The target was a GIY-YIG domain-containing protein from Desulfurobacterium, possibly a single domain of it: MNFPESKGTYILVFSLQKRKLIHTRNKSFMLSEGIYSYVGSAFGAGGLKSRLNRHLKKRKKKHWHLDYVSTFRSFKPLVVYCFPEERIECYIADKFEKVFESVPDFGCSDCSCKSHLFLVNSVSEVDKIISNLPFFSFNLGG

The starting design was a 78-residue minibinder: NIEELLEILLEAIEIIQEKSGKRYRFQANPKAGKRMLRAMLRRLGPEGQKEIAKLPDRKERIEAFLEFLKKYYGISPD

Predicted starting complex, target first:
């Protein structure tokens, strides 16, 4: 997929079509069927393009919490929002925490946020909440 | 000058949105959009900005920005 080469923040919205229990190195998460929004950042060497394409791969060594979810067959990506050159991951996570049910402790081991994974009702709800921010969005199937 | 380049860059983005159907969308109010466009010009750098500004007409400058957007931001009319 051709995403921005730059560093920045992203939101990956996906559906999970079956309930899944996942066990990471030190935590377990029960994820119900539904639509989720994951908030992340890519300020490492590969930037947004490398990170997002990794999340879309089905076969990979599991490094991040999201790797334990994105490798399921029932994982269906819907849309990506990209915020090039912006470091607003925690700002977005804080906005989402106020309106969406969160998956506690998911994706936030190195920050003070309660979660970076949120159960949402629709892509349009995510779109509405971030409508005051500048972004490019990439339709993936939904 | 930089303001002229920002206007041409924005025009290139608008062409992409118009021609790409529902594949890409640029969302911004005018203030936030201008900040994002300036960040894109900073990525192009002063040498790249000079190279585009030297092109003889607006159509050639737009096409140069379309190539830049495809390469660095992953968006294109097709």
């Amino acid at each position: 997929m051709n995403f921005p080469e730059s560093k920045g923040t992203y939101i990956l919205v996906f559906s999970l079509q079956k309930r899944k229990l996942i066990h990471t190195r030190n935590k377990s998460f029960m994820l119900s069927e539904g639509i989720y929004s994951y908030v992340g950042s890519a300020f490492g060497a590969g930037g947004l393009k490398s990170r997002l394409n990794r999340h879309l791969k089905k076969r990979k060594k599991k490094h991040w919490h999201l790797d334990y979810v994105s490798t399921f067959r029932s994982f269906k990506p819907l849309v990506v929002y990209c915020f090039p050159e912006e470091r607003i991951e925690c700002y977005i996570a804080d906005k989402f925490e106020k309106v969406f049910e969160s998956v506690p402790d998911f994706g936030c081991s190195d920050c003070s946020c309660k979660s970076h994974l949120f159960l949402v009702n629709s892509v349009s709800e995510v779109d509405k909440i971030i409508s005051n921010l500048p972004f490019f969005s990439f339709n993936l199937g939904g | 000058n930089i303001e002229e380049l920002l206007e041409i860059l924005l025009e290139a983005i608008e062409i992409i949105q118009e021609k790409s159907g529902k594949r890409y969308r640029f969302q911004a109010n005018p203030k936030a959009g201008k900040r994002m466009l300036r960040a894109m010009l900073r990525r192009l750098g002063p040498e790249g900005q000079k190279e585009i500004a030297k092109l003889p007409d607006r159509k050639e400058r737009i096409e140069a920005f379309l190539e830049f957007l495809k390469k660095y931001y992953g968006i294109s009319p097709d």

The site centred on a target strand running from Phe135 to Asn139, with Pro84 and Pro134 close by and the acidic Glu85, Glu86 and Asp127 around it. The binder paired its own strand with this one and brought helical side chains alongside. All structures and binding effects described here were predicted by computation, and none was measured. Each step edited the best design so far, called the parent sequence, and was compared with it.

## Step 1: R35A

Arg35, in the binder's second helix, formed a salt bridge with the target's Glu86. With alanine there, the design was an equally good predicted binder, and the parent sequence stayed. Ala35 made no lasting contact, so the bridge probably contributed little.

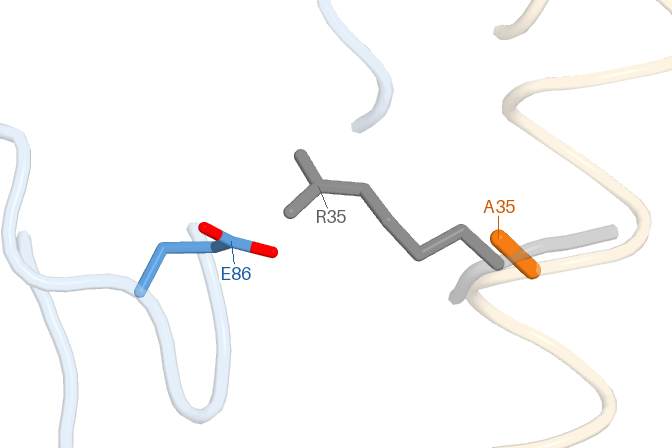
R35A near Glu86, with the old side chain in gray, the new one in orange and target residues in blue. Here and below, any dashes link polar atoms that lie close in one sampled model; only those that persist from model to model count as bonds in the text.

## Step 2: Q27Y/A32K

The binder's Gln27 paired backbones with the target's Phe135, lay against that residue and hydrogen-bonded to the Ser131 backbone. Ala32, in the second helix, rested on the target's Pro134. The variant was a poorer predicted binder and was dropped. It could not be placed reliably, though either larger side chain may have crowded this edge of the site.

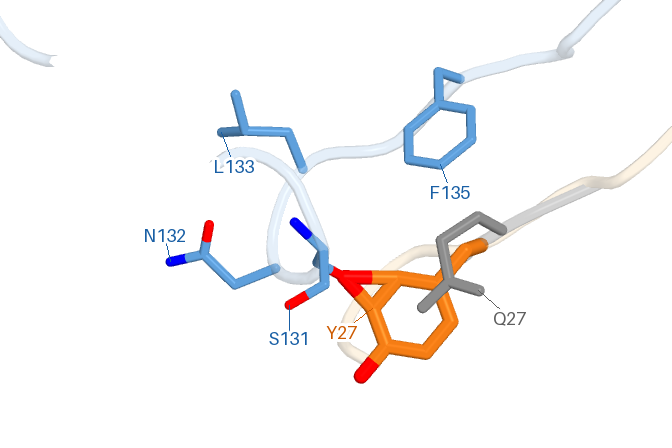
Q27Y with the target's Ser131, Asn132, Leu133 and Phe135.

## Step 3: Y73R

Tyr73, in the binder's fourth helix, leaned on the target's Pro84. Arginine made a poorer predicted binder, with an uncertain placement, and was not kept. Aromatic rings stack well against proline, and a flexible, charged chain was probably a weak substitute.

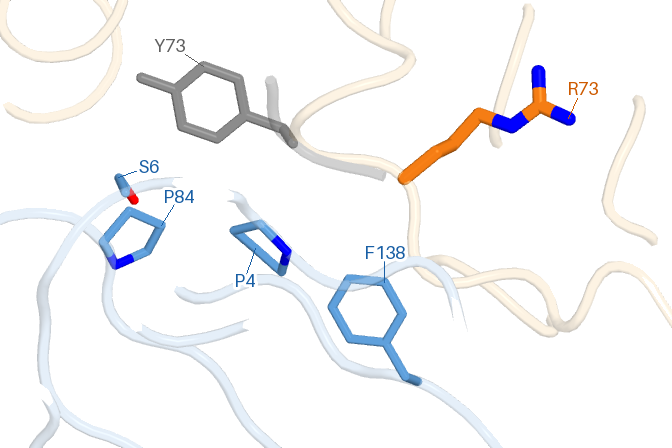
Y73R laid onto the earlier design's pose, near the target's Pro4, Ser6, Pro84 and Phe138.

## Step 4: M40R/Y73K

Met40, in the binder's second helix, touched the target's Phe136, while Tyr73 met Pro84. A far poorer predicted binder resulted, and the pair was discarded. No dependable arrangement emerged. Both edits put charge at nonpolar contacts, a plausible cost that could not be divided between them.

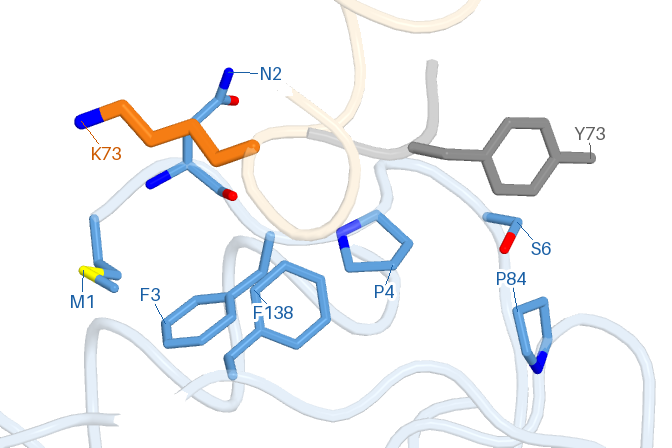
Y73K laid onto the earlier design's pose, near the target's Met1 to Pro4, Ser6, Pro84 and Phe138.

## Step 5: M36L

From the second helix, the binder's Met36 reached the target's Pro84, Pro134, Phe135 and Phe136. Leucine gave a better predicted binder, which became the parent sequence. Leu36 concentrated on the two prolines, so the gain did not come from wider contact. Its compact, less flexible side chain may have fitted this nonpolar spot more economically.

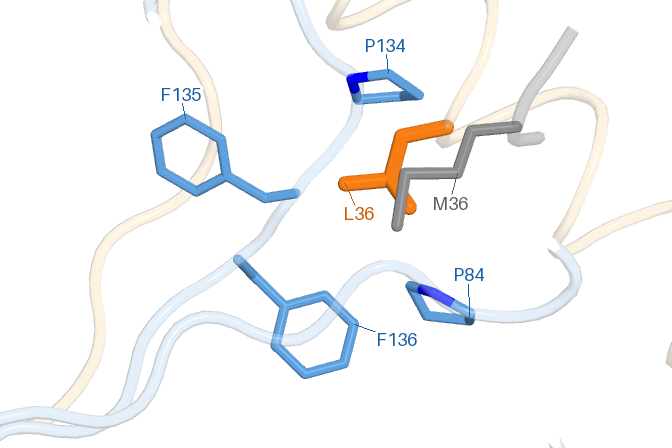
M36L among the target's Pro84, Pro134, Phe135 and Phe136.

## Step 6: R35G/Y73R

These edits replaced the binder residues that bridged to the target's Glu86 and rested on its Pro84. The design was a far poorer predicted binder and was set aside. Its position on the target was unresolved. Y73R had already hurt alone, and since alanine was tolerated at 35, any added harm from glycine more likely reflected a loosened helix than a lost salt bridge.

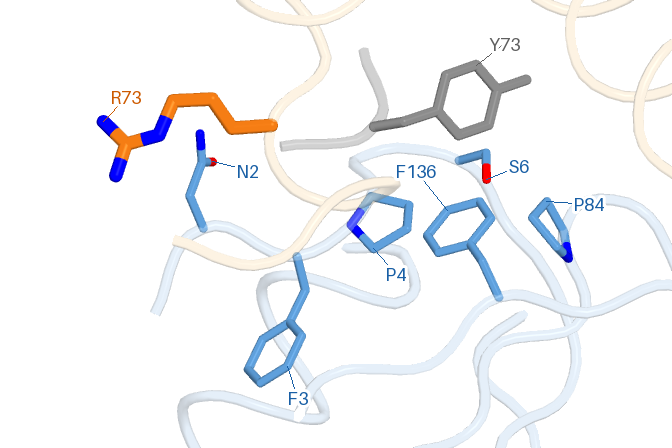
Y73R laid onto the earlier design's pose, with the target's Asn2 to Pro4, Ser6, Pro84 and Phe136.

## Step 7: R25N/K70P

Arg25, on the binder's strand, formed a salt bridge with the target's Asp127, touched Phe135 and paired backbones with Ser137. Lys70, in the fourth helix, only grazed the target's Asn2. Together the edits produced a far poorer predicted binder, and neither was retained. No trustworthy complex emerged. Asparagine cannot form the salt bridge and proline disrupts helices, so either could have been responsible.

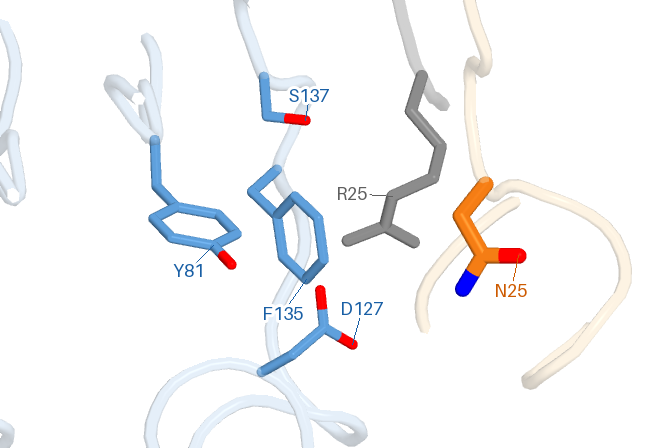
R25N laid onto the earlier design's pose, near the target's Tyr81, Asp127, Phe135 and Ser137.

## Step 8: R23S/R25H

Arg23, in the loop before the binder's strand, paired backbones with the target's Asn139, and Arg25 engaged Asp127, Phe135 and Ser137. This variant was a poorer predicted binder, leaving the parent sequence in place.

Ser23 merely brushed Phe135, while His25 touched Phe135 and Ser131 and hydrogen-bonded to the latter's backbone. The binder's Tyr24 moved from Phe138 to Phe136, Gln27 lost its hydrogen bonds, and Lys70 gained a backbone hydrogen bond to Asn2. The strand seemed to have slipped out of register, perhaps for want of the Asp127 anchor.

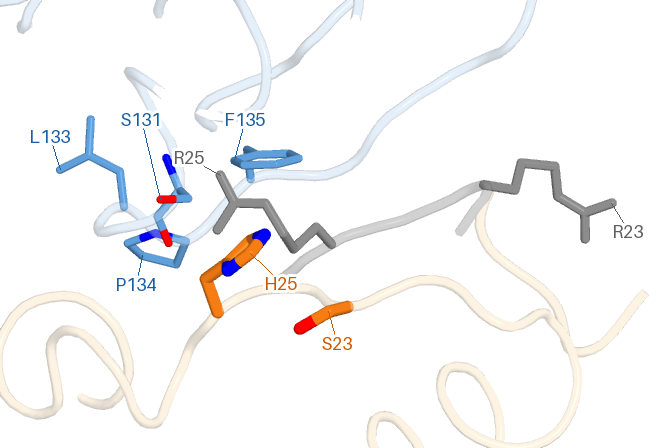
R23S/R25H with the old binder laid onto the new pose, beside the target's Ser131 and Leu133 to Phe135.

## Step 9: K22G/L36Q

The binder's loop residue Lys22 skimmed the target's Asn139, and Leu36 sat against Pro84 and Pro134. The result was a poorer predicted binder, not carried forward. Gly22 still skimmed Asn139. Gln36 touched Pro134 and Phe136 and hydrogen-bonded to the Phe135 backbone, but left Pro84. That bond may not have repaid burying a polar group, although glycine's flexibility could also have mattered.

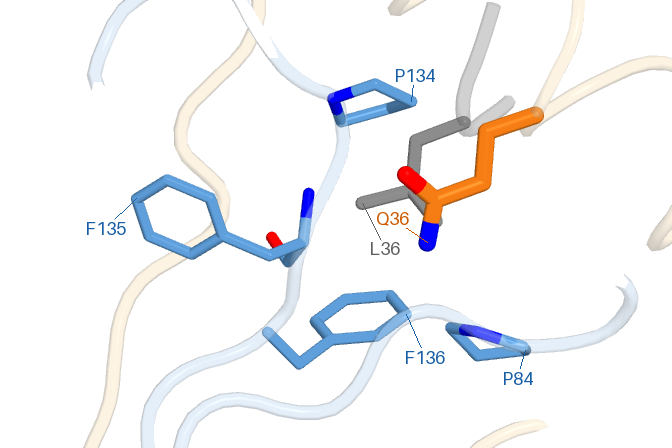
L36Q among the target's Pro84, Pro134, Phe135 and Phe136.

## Step 10: R23E

The binder's Arg23 held the target's Asn139 through backbone hydrogen bonding. Reversing its charge made a far poorer predicted binder, and arginine stayed. Glu23 kept the same pairing, so the contacts did not explain the loss. A longer-range electrostatic effect was one possibility.

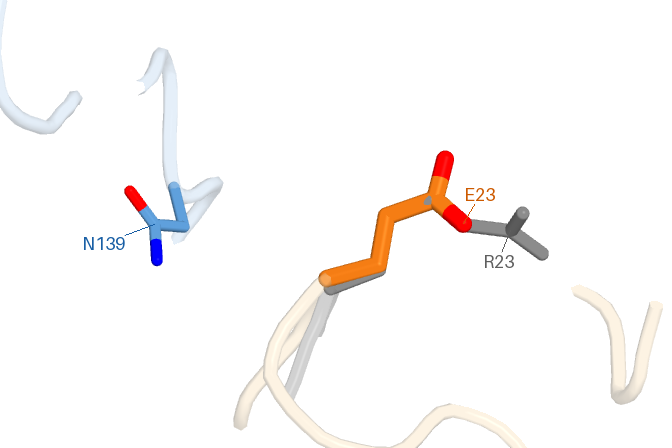
R23E beside the target's Asn139.

## Step 11: Q27P/L36M

The binder's Gln27 bonded to the target's Ser131 and Phe135, and Leu36 met Pro84 and Pro134. The edited design was a poorer predicted binder and was dropped. Pro27 touched Pro134 but lost the hydrogen bonds, as might be expected of a residue with neither a backbone NH nor a polar side chain. Met36 contacted both target prolines and Phe136, but undid an earlier gain, so both edits may have contributed.

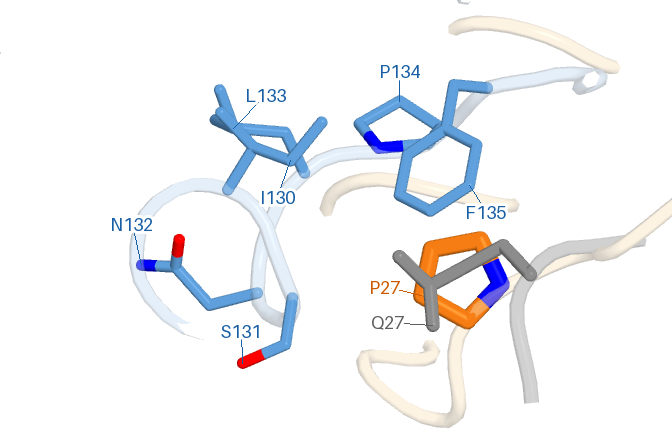
Q27P beside the target's Ile130 to Phe135.

## Step 12: Y24M/A32L

Tyr24, on the binder's strand, lay against the target's Phe138, while Ala32 now only lightly met Asn132, Leu133 and Pro134. The variant was neither a better nor a poorer predicted binder, so the parent sequence stood. Met24 reached both Phe136 and Phe138, and Leu32 touched Asn132. Position 24 apparently did not require a ring, unless the edits offset each other.

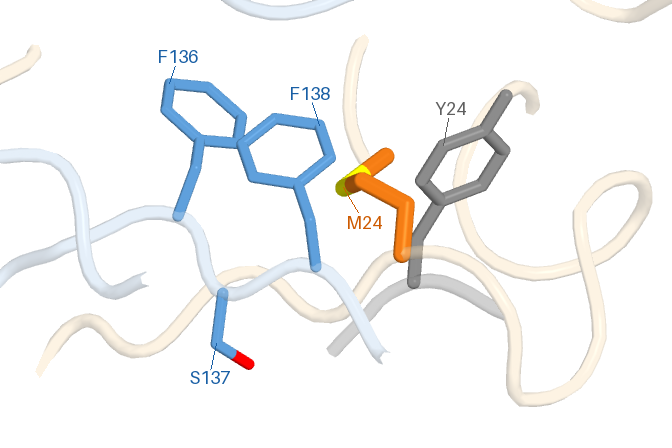
Y24M beside the target's Phe136, Ser137 and Phe138.

## Step 13: Q27P/L36Y

Again the edits replaced the binder's Gln27, bonded to the target's Ser131 and Phe135, and Leu36, seated on Pro84 and Pro134. This combination was a far poorer predicted binder and was discarded. It found no convincing placement. It differed from step 11 only in having tyrosine rather than methionine at 36, suggesting that the ring was too bulky there.

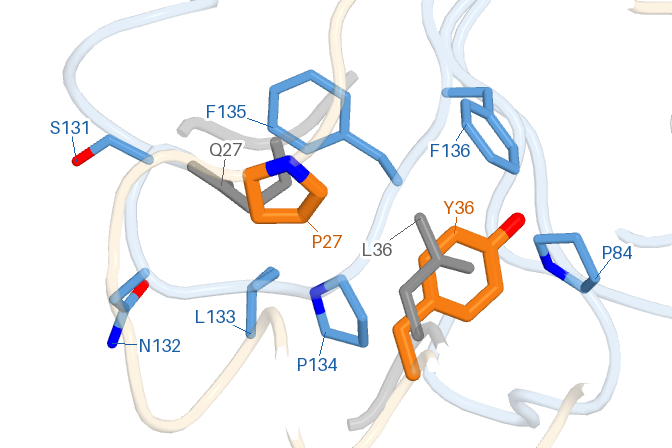
Q27P/L36Y with the target's Pro84 and Ser131 to Phe136.

## Step 14: Y24I/I75L

The binder's Tyr24 and Ile75, the latter in a loop near its C-terminus, both touched the target's Phe138. The pair yielded a better predicted binder and became the parent sequence. Ile24 kept Phe138, and Leu75 reached both Phe136 and Phe138. Isoleucine's liking for strands and leucine's different reach may each have helped, but neither edit was tried alone.

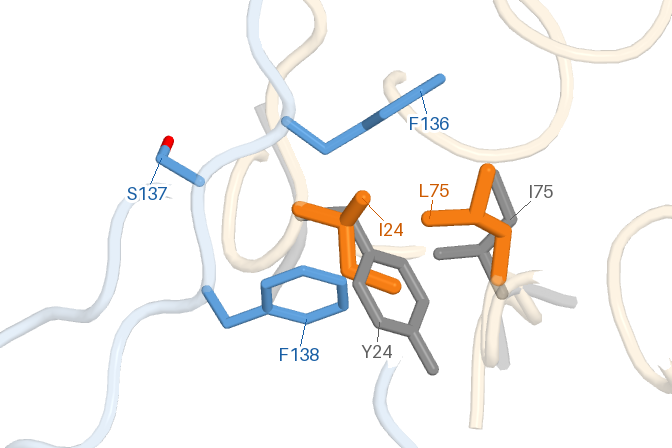
Y24I/I75L against the target's Phe136, Ser137 and Phe138.

## Step 15: R35K

The binder's Arg35 still bridged to the target's Glu86. With lysine, the design was a comparable predicted binder, and the edit was not adopted. Lys35 formed no persistent contact despite its charge, again suggesting that this bridge was dispensable.

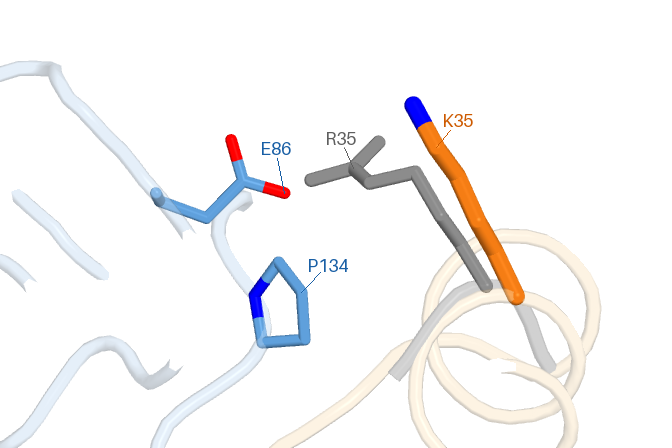
R35K near the target's Glu86 and Pro134.

## Step 16: I24L

Ile24, on the binder's strand, rested against the target's Phe138. Its isomer leucine made a far poorer predicted binder, so isoleucine remained. Leu24 contacted Phe136 instead, and the binder's Ala39 newly touched Glu85, pointing to a shifted binder. Tyrosine, methionine and isoleucine had each been able to reach Phe138, so leucine's shape may have suited that arrangement less well.

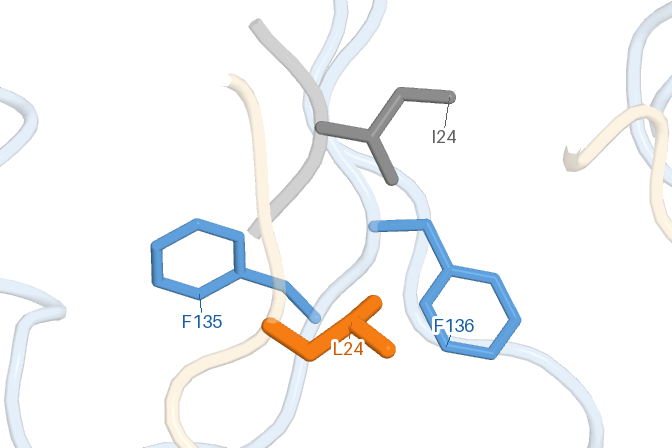
I24L with the old binder laid onto the new pose, beside the target's Phe135 and Phe136.

## Step 17: F26Y/N29R

Phe26, on the binder's strand, lay against the target's Phe136, and Asn29, in the following loop, scarcely reached Asn132. A better predicted binder emerged and took over as the parent sequence. Tyr26 preserved the aromatic contact, while Arg29 settled against Asn132. The longer side chain may have extended the interface, though the added hydroxyl could equally have contributed.

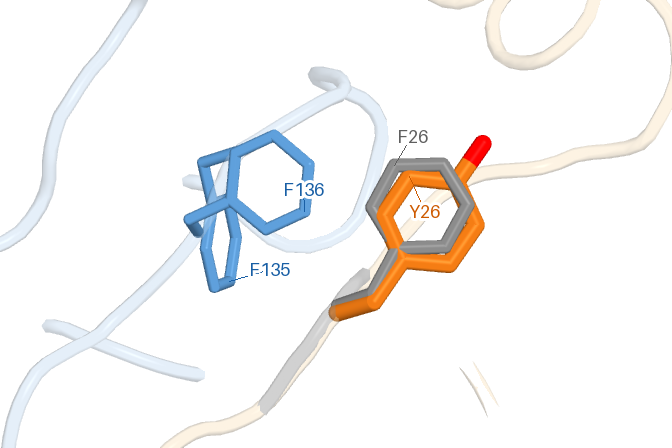
F26Y beside the target's Phe135 and Phe136.

## Step 18: R25N/L36Y

The binder's Arg25 held the target's Asp127 and Ser137, and Leu36 now touched Pro84, Pro134 and Phe136. The variant was a far poorer predicted binder and was not kept. Its placement was unreliable. A lost salt bridge and crowding at 36 were both plausible causes, and each edit had appeared in a far poorer pair before.

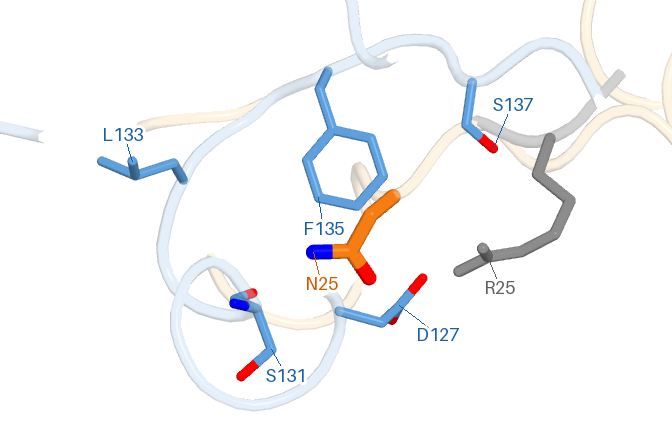
R25N laid onto the earlier design's pose, near the target's Asp127, Ser131, Leu133, Phe135 and Ser137.

## The final design

The best design came from step 17 and carried Y24I/F26Y/N29R/M36L/I75L. It was a far better predicted binder than the start, with a confidently modelled interface.

Its sequence was: NIEELLEILLEAIEIIQEKSGKRIRYQARPKAGKRLLRAMLRRLGPEGQKEIAKLPDRKERIEAFLEFLKKYYGLSPD

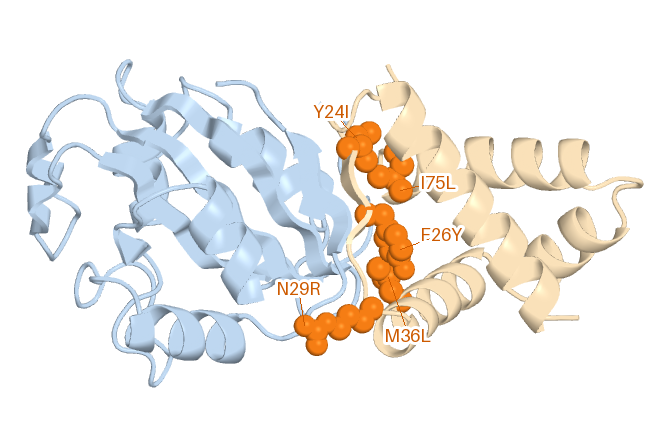
The final complex, with the target in pale blue, the binder in pale orange and the side chains that differ from the start as orange spheres.

## What this target wants

The predictions favored a binder strand held in register, with Arg23, Arg25 and Gln27 pairing backbones with the target's Asn139, Ser137 and Phe135. Arg25 also reached Asp127, and Gln27 the Ser131 backbone. Every variant that replaced one of these binder residues fared worse, although only R23E was tried alone.

They also favored closely fitted nonpolar cover for the target's phenylalanines and prolines. On the binder, that meant Ile24 and Leu75 at Phe138, an aromatic residue at 26 and Met40 at Phe136, Leu36 between Pro84 and Pro134, and Tyr73 at Pro84. Arg29 beside the target's Asn132 was a possible extra, whereas position 35 accepted alanine or lysine.

The changes to avoid, by these predictions, were glutamate at binder position 23, leucine at 24 and positive charge at 73. Paired edits also argued, less directly, against polar or bulky residues at 36, charge at 40, and proline or glycine within the binder's strand and helices.